Q: A tryptophan, the only one in the target, sits on a helix at the site in question. What are the two proteins?

A: The target is a RelE/ParE family toxin from a type II toxin-antitoxin system, possibly just one domain, and the binder is a nanobody. Every structure and outcome here is a computed prediction, with no assay behind it.

Q: These are the starting sequences.

Target: MRIFKNAWFERFARKQKIRDEMLREAVRRAERGLIDADLGGGVIKQRVARPGQGRAGGYRTLILYCQRHRAFFVYGFAKNQQANISDEEEAAFKKAARHVLKLTDEQLYALILKGQFSEVEHDGETVS

Nanobody: EVQLVESGGGLVQAGGSLRLSCVASGIDLDESGNAWYRQPPGNERDWVATILGDDTDYADSVKGRFTVSRDNAKNTLYLQMNSLEPEDTATYYCWDIFQRIWGQGTLVTVSS

Modelled complex:
């Protein structure tokens, strides 16, 4: 499983001090079938917990998700800032997921070089 | 620093054509996802078309009349609108999925 952030989420995570291990944990839960909301079309909502506070005190994120392949964090907010995304935003994320989840390794590498995505590194374990 | 600027709107007679442009700065459109939306007067914003890489999709109401395309050399998204009808009257918005930004919109008025 490979995990990525888009440029917006990279800045959001840095400002909110969301560390990569919190993102890895959220994806591990999704891989076990523990998904907070499945919007369909490869789009899931997932909480990202902070250390010592659990999932209830954390952030809501939108992930473009393909099980056992790739996860892309593309949006996030604190629960007190926004309750839900709009229907228009949800439809647009579903269109994005169709394309993004089909990216070849070469296309994804080009986007990473342009700074549009960054990869979340594993914590030193080899994971497939 | 990321901006989308729409242009090409105006007054056109029914049956006519217009081409809308959305020029992007701060991102490369060919490796992003973009959509056109429209907001008719007094109504909600409606999805029109999406382009992501080589994949395009259209609302049923515009299929066969509208074409979304991208010119990578100009970093510009286009919406070609043919066989325009009065119900196509709306403010048209460009949207970038990854940056989650809207343009300011361009008004299209289709007269009978």
């Amino acid at each position: 499983m490979r995990i990525f952030k888009n440029a917006w989420f990279e800045r959001f995570a840095r400002k909110q001090k969301i560390r990569d291990e919190m993102l890895r944990e959220a994806v591990r839960r999704a891989e076990r079938g523990l998904i907070d909301a499945d919007l369909g079309g490869g789009v899931i909502k997932q909480r990202v917990a902070r250390p010592g506070q659990g999932r209830a005190g954390g952030y809501r994120t939108l992930i473009l998700y393909c099980q056992r392949h790739r996860a892309f964090f593309v949006y996030g907010f604190a629960k007190n800032q926004q309750a839900n995304i709009s229907d228009e935003e949800e439809a647009a994320f579903k269109k994005a997921a169709r394309h993004v989840l089909k990216l070849t390794d070469e296309q994804l590498y080009a986007l990473i070089l342009k700074g549009q995505f960054s990869e979340v590194e594993h914590d030193g374990e080899t994971v497939s | 620093e990321v901006q989308l600027v729409e242009s090409g709107g105006g007054l056109v007679q029914a049956g006519g054509s217009l081409r809308l442009s959305c020029v992007a700065s701060g991102i490369d459109l060919d490796e992003s996802g973009n959509a056109w939306y429209r907001q008719p007067p007094g109504n909600e914003r409606d999805w029109v078309a999406t382009i992501l890489g080589d994949d395009t999709d259209y609302a049923d109401s515009v299929k066969g009349r509208f074409t979304v395309s991208r010119d990578n050399a100009k970093n510009t998204l286009y919406l070609q609108m043919n066989s325009l009808e009065p119900e196509d009257t709306a403010t048209y918005y460009c949207w970038d999925i990854f940056q989650r930004i809207w343009g300011q919109g361009t008004l299209v008025t289709v007269s009978s």

How are the trials compared?

A: Each makes substitutions in the parent, the best design so far, and is judged against it. Nanobody numbering runs sequentially along the chain.

Q: Trial 1 makes E31L in CDR1, L52N in CDR2 and R100D in CDR3. What do the old residues touch?

A: That is unknown, since the starting design has no reliable placement on the target. The variant scores below it and is just as hard to place, so no contacts explain the drop.

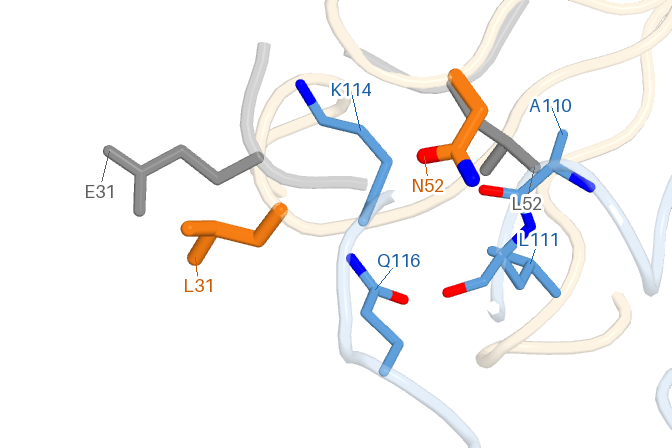
L52N and E31L near target Leu111, Lys114 and Gln116, with the old binder overlaid on the new pose (old side chains gray, new orange, target blue). Throughout, dashed lines are the polar contacts of just the one model drawn; a bond that most other predictions lack is treated as absent in the text.

Q: What about D28T, G53L and Q99N, again with no known contacts to begin from?

A: This set scores far above the start and becomes the parent. A credible pose emerges: Leu53 rests against target Gln107 and Leu111, Asn99 hydrogen-bonds to target Arg11, and Thr28 grazes target Gln116. Leucine plausibly supplies a nonpolar surface that glycine lacks, but the credit cannot be divided.

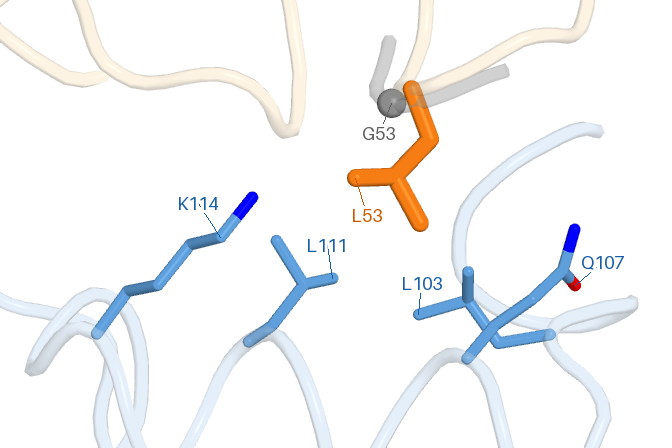
G53L near target Leu103, Gln107 and Leu111, with the old binder overlaid on the new pose.

Q: Trial 3 combines L52F, N99G and R100F. What is there beforehand?

A: Leu52 lies against target His99 and Val100, and Asn99 bonds to Arg11. Arg100 leans on and hydrogen-bonds to target Tyr75, and forms a salt bridge with target Glu89. The combination is predicted to weaken binding. Phe52 meets target His99 and Leu103, Phe100 meets Tyr75, Glu89 and Phe93, and Gly99 only brushes Trp8. The new packing probably fails to repay the lost polar bonds.

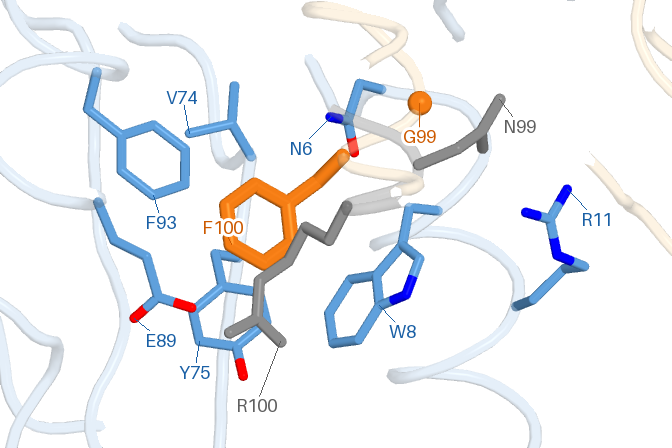
R100F and N99G with target Trp8, Arg11, Tyr75, Glu89 and Phe93.

Q: And I27T, D55S and R100H?

A: Ile27 has no lasting contact, Asp55 skims target Gln107, and Arg100 holds Tyr75 and Glu89. Affinity is expected to fall sharply. His100 nestles against target Trp8, Tyr75 and Phe93 without a salt bridge, while Thr27 and Ser55 make only glancing contact. Framework Arg45 also loses its pairing with target Glu88, which the nanobody's Glu44 now approaches. Poorer charge matching may be responsible.

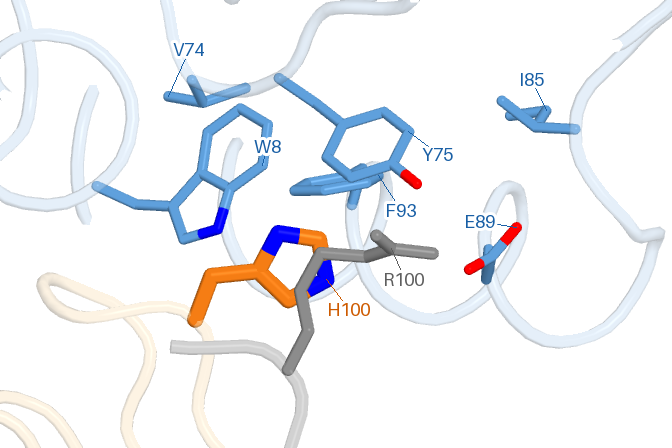
R100H among target Trp8, Tyr75, Glu89 and Phe93.

Q: Trial 5 brings E31W, F98W and R100N. What do they replace?

A: Glu31 has a salt bridge to target Lys114 and a backbone hydrogen bond with Gln116. Phe98 sits among target Leu64, Val74, Ala96 and Val100, and Arg100 is as before. The variant scores far below the parent and cannot be placed with confidence. Tryptophan may crowd the Phe98 pocket, though the loss of charged partners could equally matter.

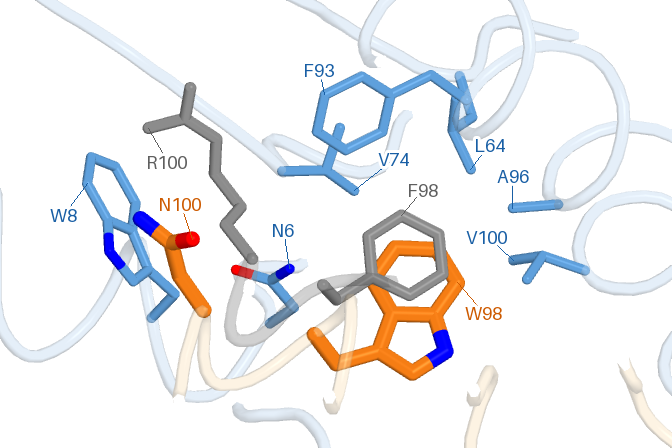
F98W and R100N near target Trp8, Leu64, Val74, Phe93 and Val100.

Q: What does L53Y do alone?

A: Leu53 covers target Gln107 and Leu111. With tyrosine the design scores about level, and the parent stays. The ring reaches target His99, Val100, Leu111, Gln116 and Phe117, but Glu31 loses its bonds and Ser32 leaves Phe117. Gains in CDR2 seem to be offset in CDR1.

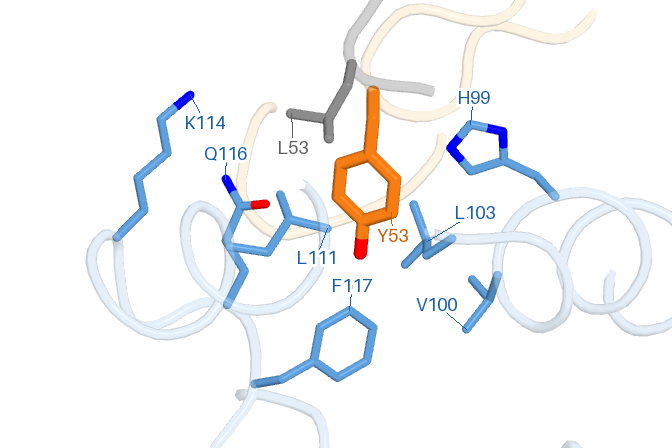
L53Y with target His99, Val100, Leu111, Gln116 and Phe117.

Q: Trial 7 is E31G, where the glutamate engages target Lys114 and Gln116. How does it fare?

A: It is expected to reduce affinity. Gly31 hardly reaches target Leu111 and Gln116, and although neighbouring Asp30 takes over the Lys114 salt bridge, Ser32 slips off Phe117 and Phe98 off Leu64. Glu31 may therefore help position the loop as well as supply charge.

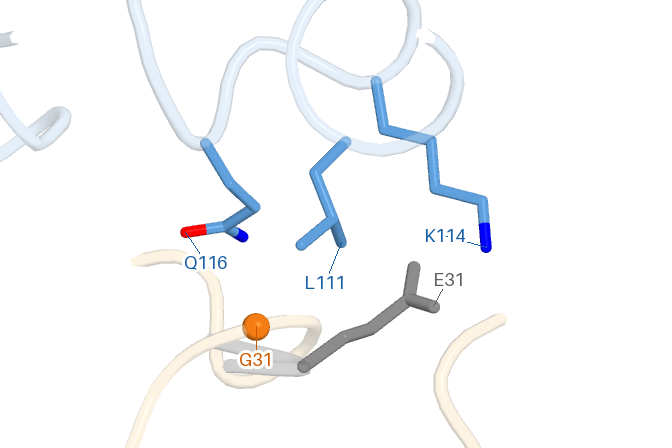
E31G beside target Leu111, Lys114 and Gln116.

Q: What about E31P together with D57F?

A: Glu31 has those same bonds, and Asp57 in CDR2 pairs with target Arg98. The pair is predicted to weaken binding greatly. Pro31 lies against target Gln116 and Phe57 against His99, but neither can form a salt bridge, and the one between Arg45 and target Glu88 also disappears. Those losses are a likely cause.

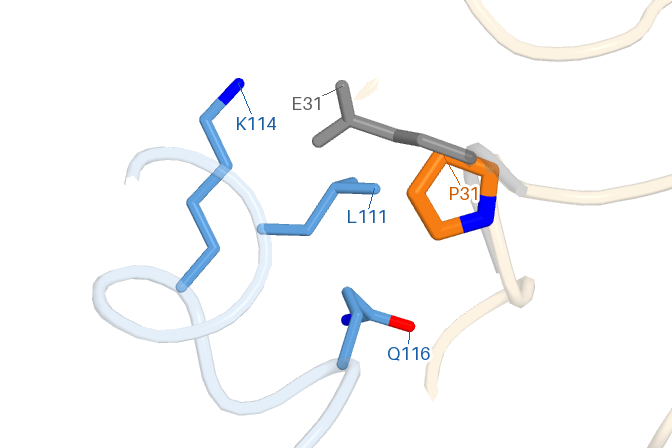
E31P beside target Leu111, Lys114 and Gln116.

Q: Trial 9 is L52S, at the leucine touching target His99 and Val100. What follows?

A: Binding is predicted to strengthen greatly, and Ser52 is carried forward. Serine keeps only the His99 contact, yet Leu53 now reaches target Leu103, Glu31 reaches Leu111, and framework Tyr37 meets Glu88. A smaller side chain apparently lets its neighbours settle closer. That would fit the drops in the variants carrying the larger Asn52 and Phe52, though both have other substitutions.

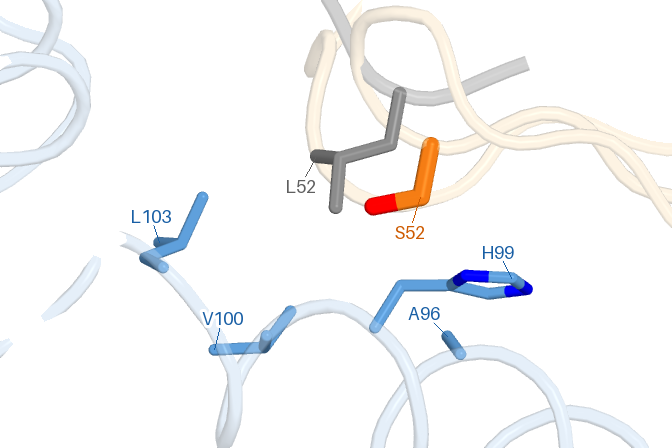
L52S with target Ala96, His99, Val100 and Leu103.

Q: And D57E, at the aspartate paired with target Arg98?

A: Predicted affinity is essentially unchanged, and Asp57 stays. Glutamate makes the same salt bridge, suggesting that either length of acid serves.

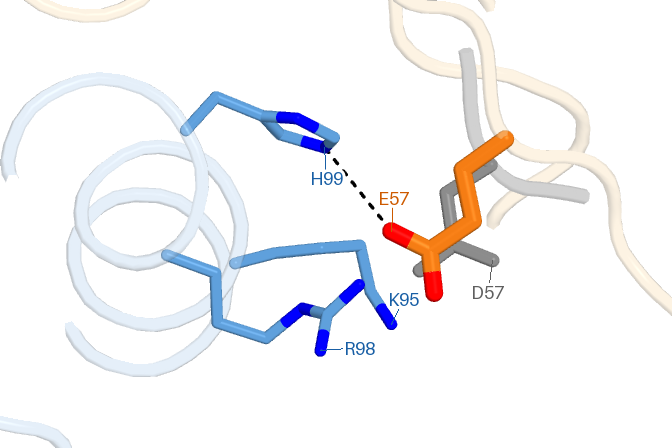
D57E near target Lys95, Arg98 and His99.

Q: Trial 11 replaces that same Arg98 partner through D57P. What is the result?

A: It scores far below the parent, with no trustworthy pose. Proline removes the charge and also constrains the backbone, and either could account for it.

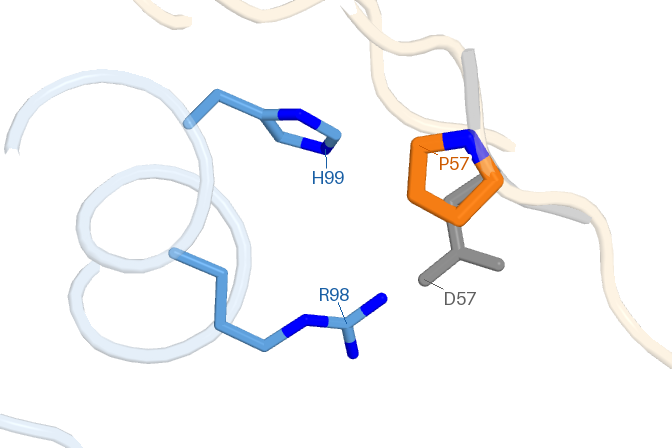
D57P near target Arg98 and His99, with the variant overlaid on the parent's pose.

Q: How about D55K?

A: Asp55 by now rests against target His99. The charge reversal scores about the same and is not kept. Lys55 touches His99 too, and Asp57 gains a hydrogen bond to it, while Glu31, Ser32 and Leu53 each lose some packing. Charge at position 55 seems unimportant in this parent.

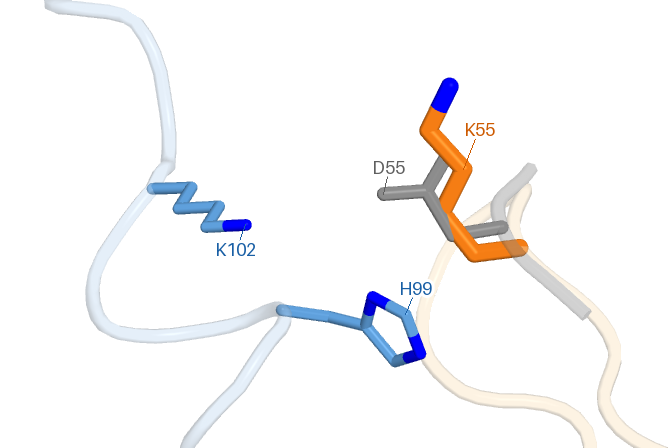
D55K beside target His99 and Lys102.

Q: Trial 13 makes W95K and N99E in CDR3. What do those positions touch?

A: Trp95 lies across target Glu88, Glu89 and Ala92, and Asn99 hydrogen-bonds to Arg11. The pair is expected to enhance affinity and becomes the parent. Lys95 forms a salt bridge with target Glu89, while Glu99 forms one with Arg11 and leans on Trp8. Ile97, Phe98 and Arg100 gain packing too. Both new residues complement the charge opposite them, which probably helps, though neither is tried alone.

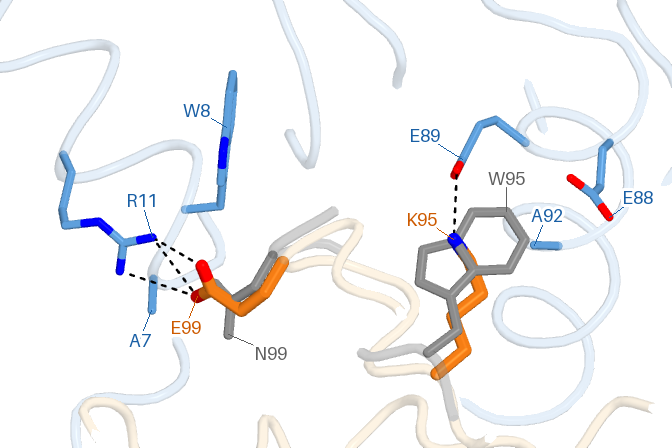
W95K and N99E with target Trp8, Arg11, Glu88, Glu89 and Ala92.

Q: What happens with R100M?

A: In this parent, Arg100 lies against target Tyr75 and Phe93, without its earlier salt bridge. Methionine is predicted to weaken binding severely, and the pose becomes uncertain. A long, flexible side chain is apparently not enough. Arginine's flat, charged tip may suit the aromatic rings, consistent with the decline in every variant that replaces it.

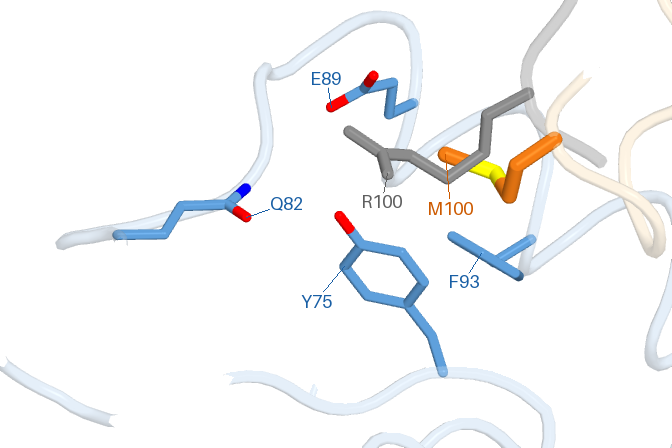
R100M near target Tyr75, Glu89 and Phe93.

Q: Trial 15 combines S32L, L53F and I97K. What is their starting point?

A: Ser32 touches target Phe117, Leu53 covers Leu103, Gln107 and Leu111, and Ile97 sits on Ala92, Phe93 and Ala96. A large reduction in affinity is expected, and no dependable pose remains. Since tyrosine is tolerated at 53 in an earlier parent, suspicion falls more on a lysine against a nonpolar patch, or on extra bulk at 32.

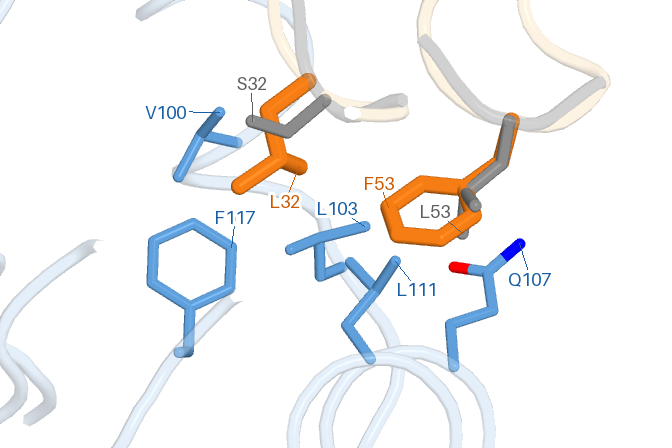
S32L and L53F near target Leu103, Leu111 and Phe117, with the variant overlaid on the parent's pose.

Q: And D55E with F98I?

A: Asp55 now hydrogen-bonds to and rests on target His99, and pairs with Lys102. Phe98 fills the pocket of target Leu64, Val74, Phe93, Ala96 and Val100. The variant scores far below the parent, and its placement is unresolved. Isoleucine may underfill the pocket, although a longer acid at 55 could also disturb the bonds there.

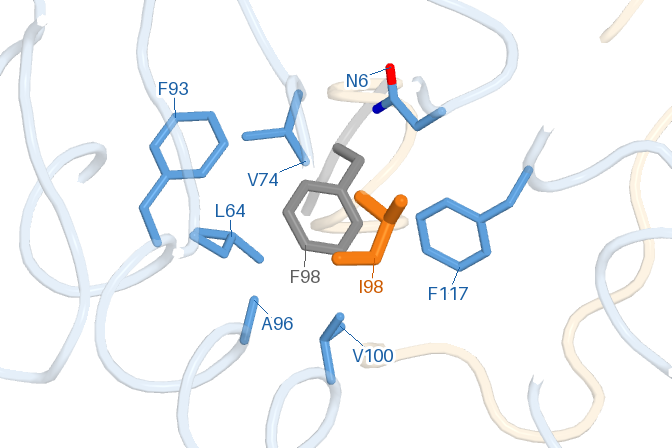
F98I among target Leu64, Val74, Phe93, Ala96 and Val100.

Q: Which design comes out best overall?

A: The one from trial 13, carrying D28T, L52S, G53L, W95K, Q99E and no other substitution. It scores far above the start and has a confidently modelled interface.

Final nanobody: EVQLVESGGGLVQAGGSLRLSCVASGITLDESGNAWYRQPPGNERDWVATISLDDTDYADSVKGRFTVSRDNAKNTLYLQMNSLEPEDTATYYCKDIFERIWGQGTLVTVSS

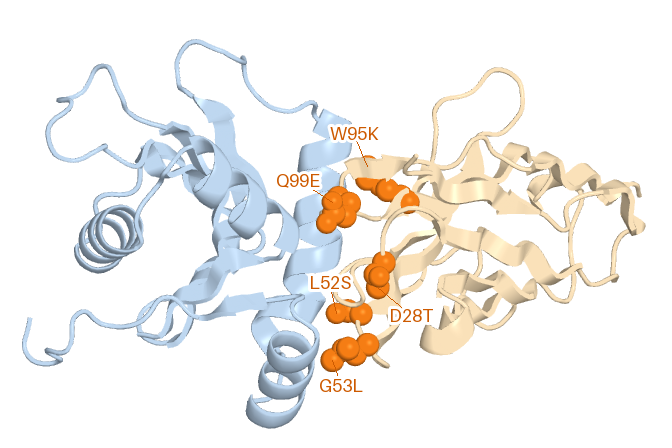
The whole final complex, with the target pale blue, the nanobody pale orange and side chains that differ from the start as orange spheres.

Q: What does this target want from a binder?

A: The predictions favor a nonpolar centre ringed by matched charges. In CDR3, Phe98 fills the pocket around target Leu64, Val74 and Phe93, Ile97 covers Ala92 and Ala96, and Arg100 lies against Tyr75 and Phe93. In CDR2, they favor a small serine at 52 and leucine or tyrosine at 53, facing target Leu111.

Around that centre, they favor acids at binder positions 31, 57 and 99, opposite target Lys114, Arg98 and Arg11, and bases at 45 and 95, opposite Glu88 and Glu89. Asp55 reaches target His99 and Lys102, though its charge looks less essential.

Single substitutions argue against glycine at 31, leucine at 52, proline at 57 and methionine at 100. With less certainty, because they come in combinations, the predictions also disfavor resizing Phe98, putting a charge at 97 and trading salt bridges for aromatic packing.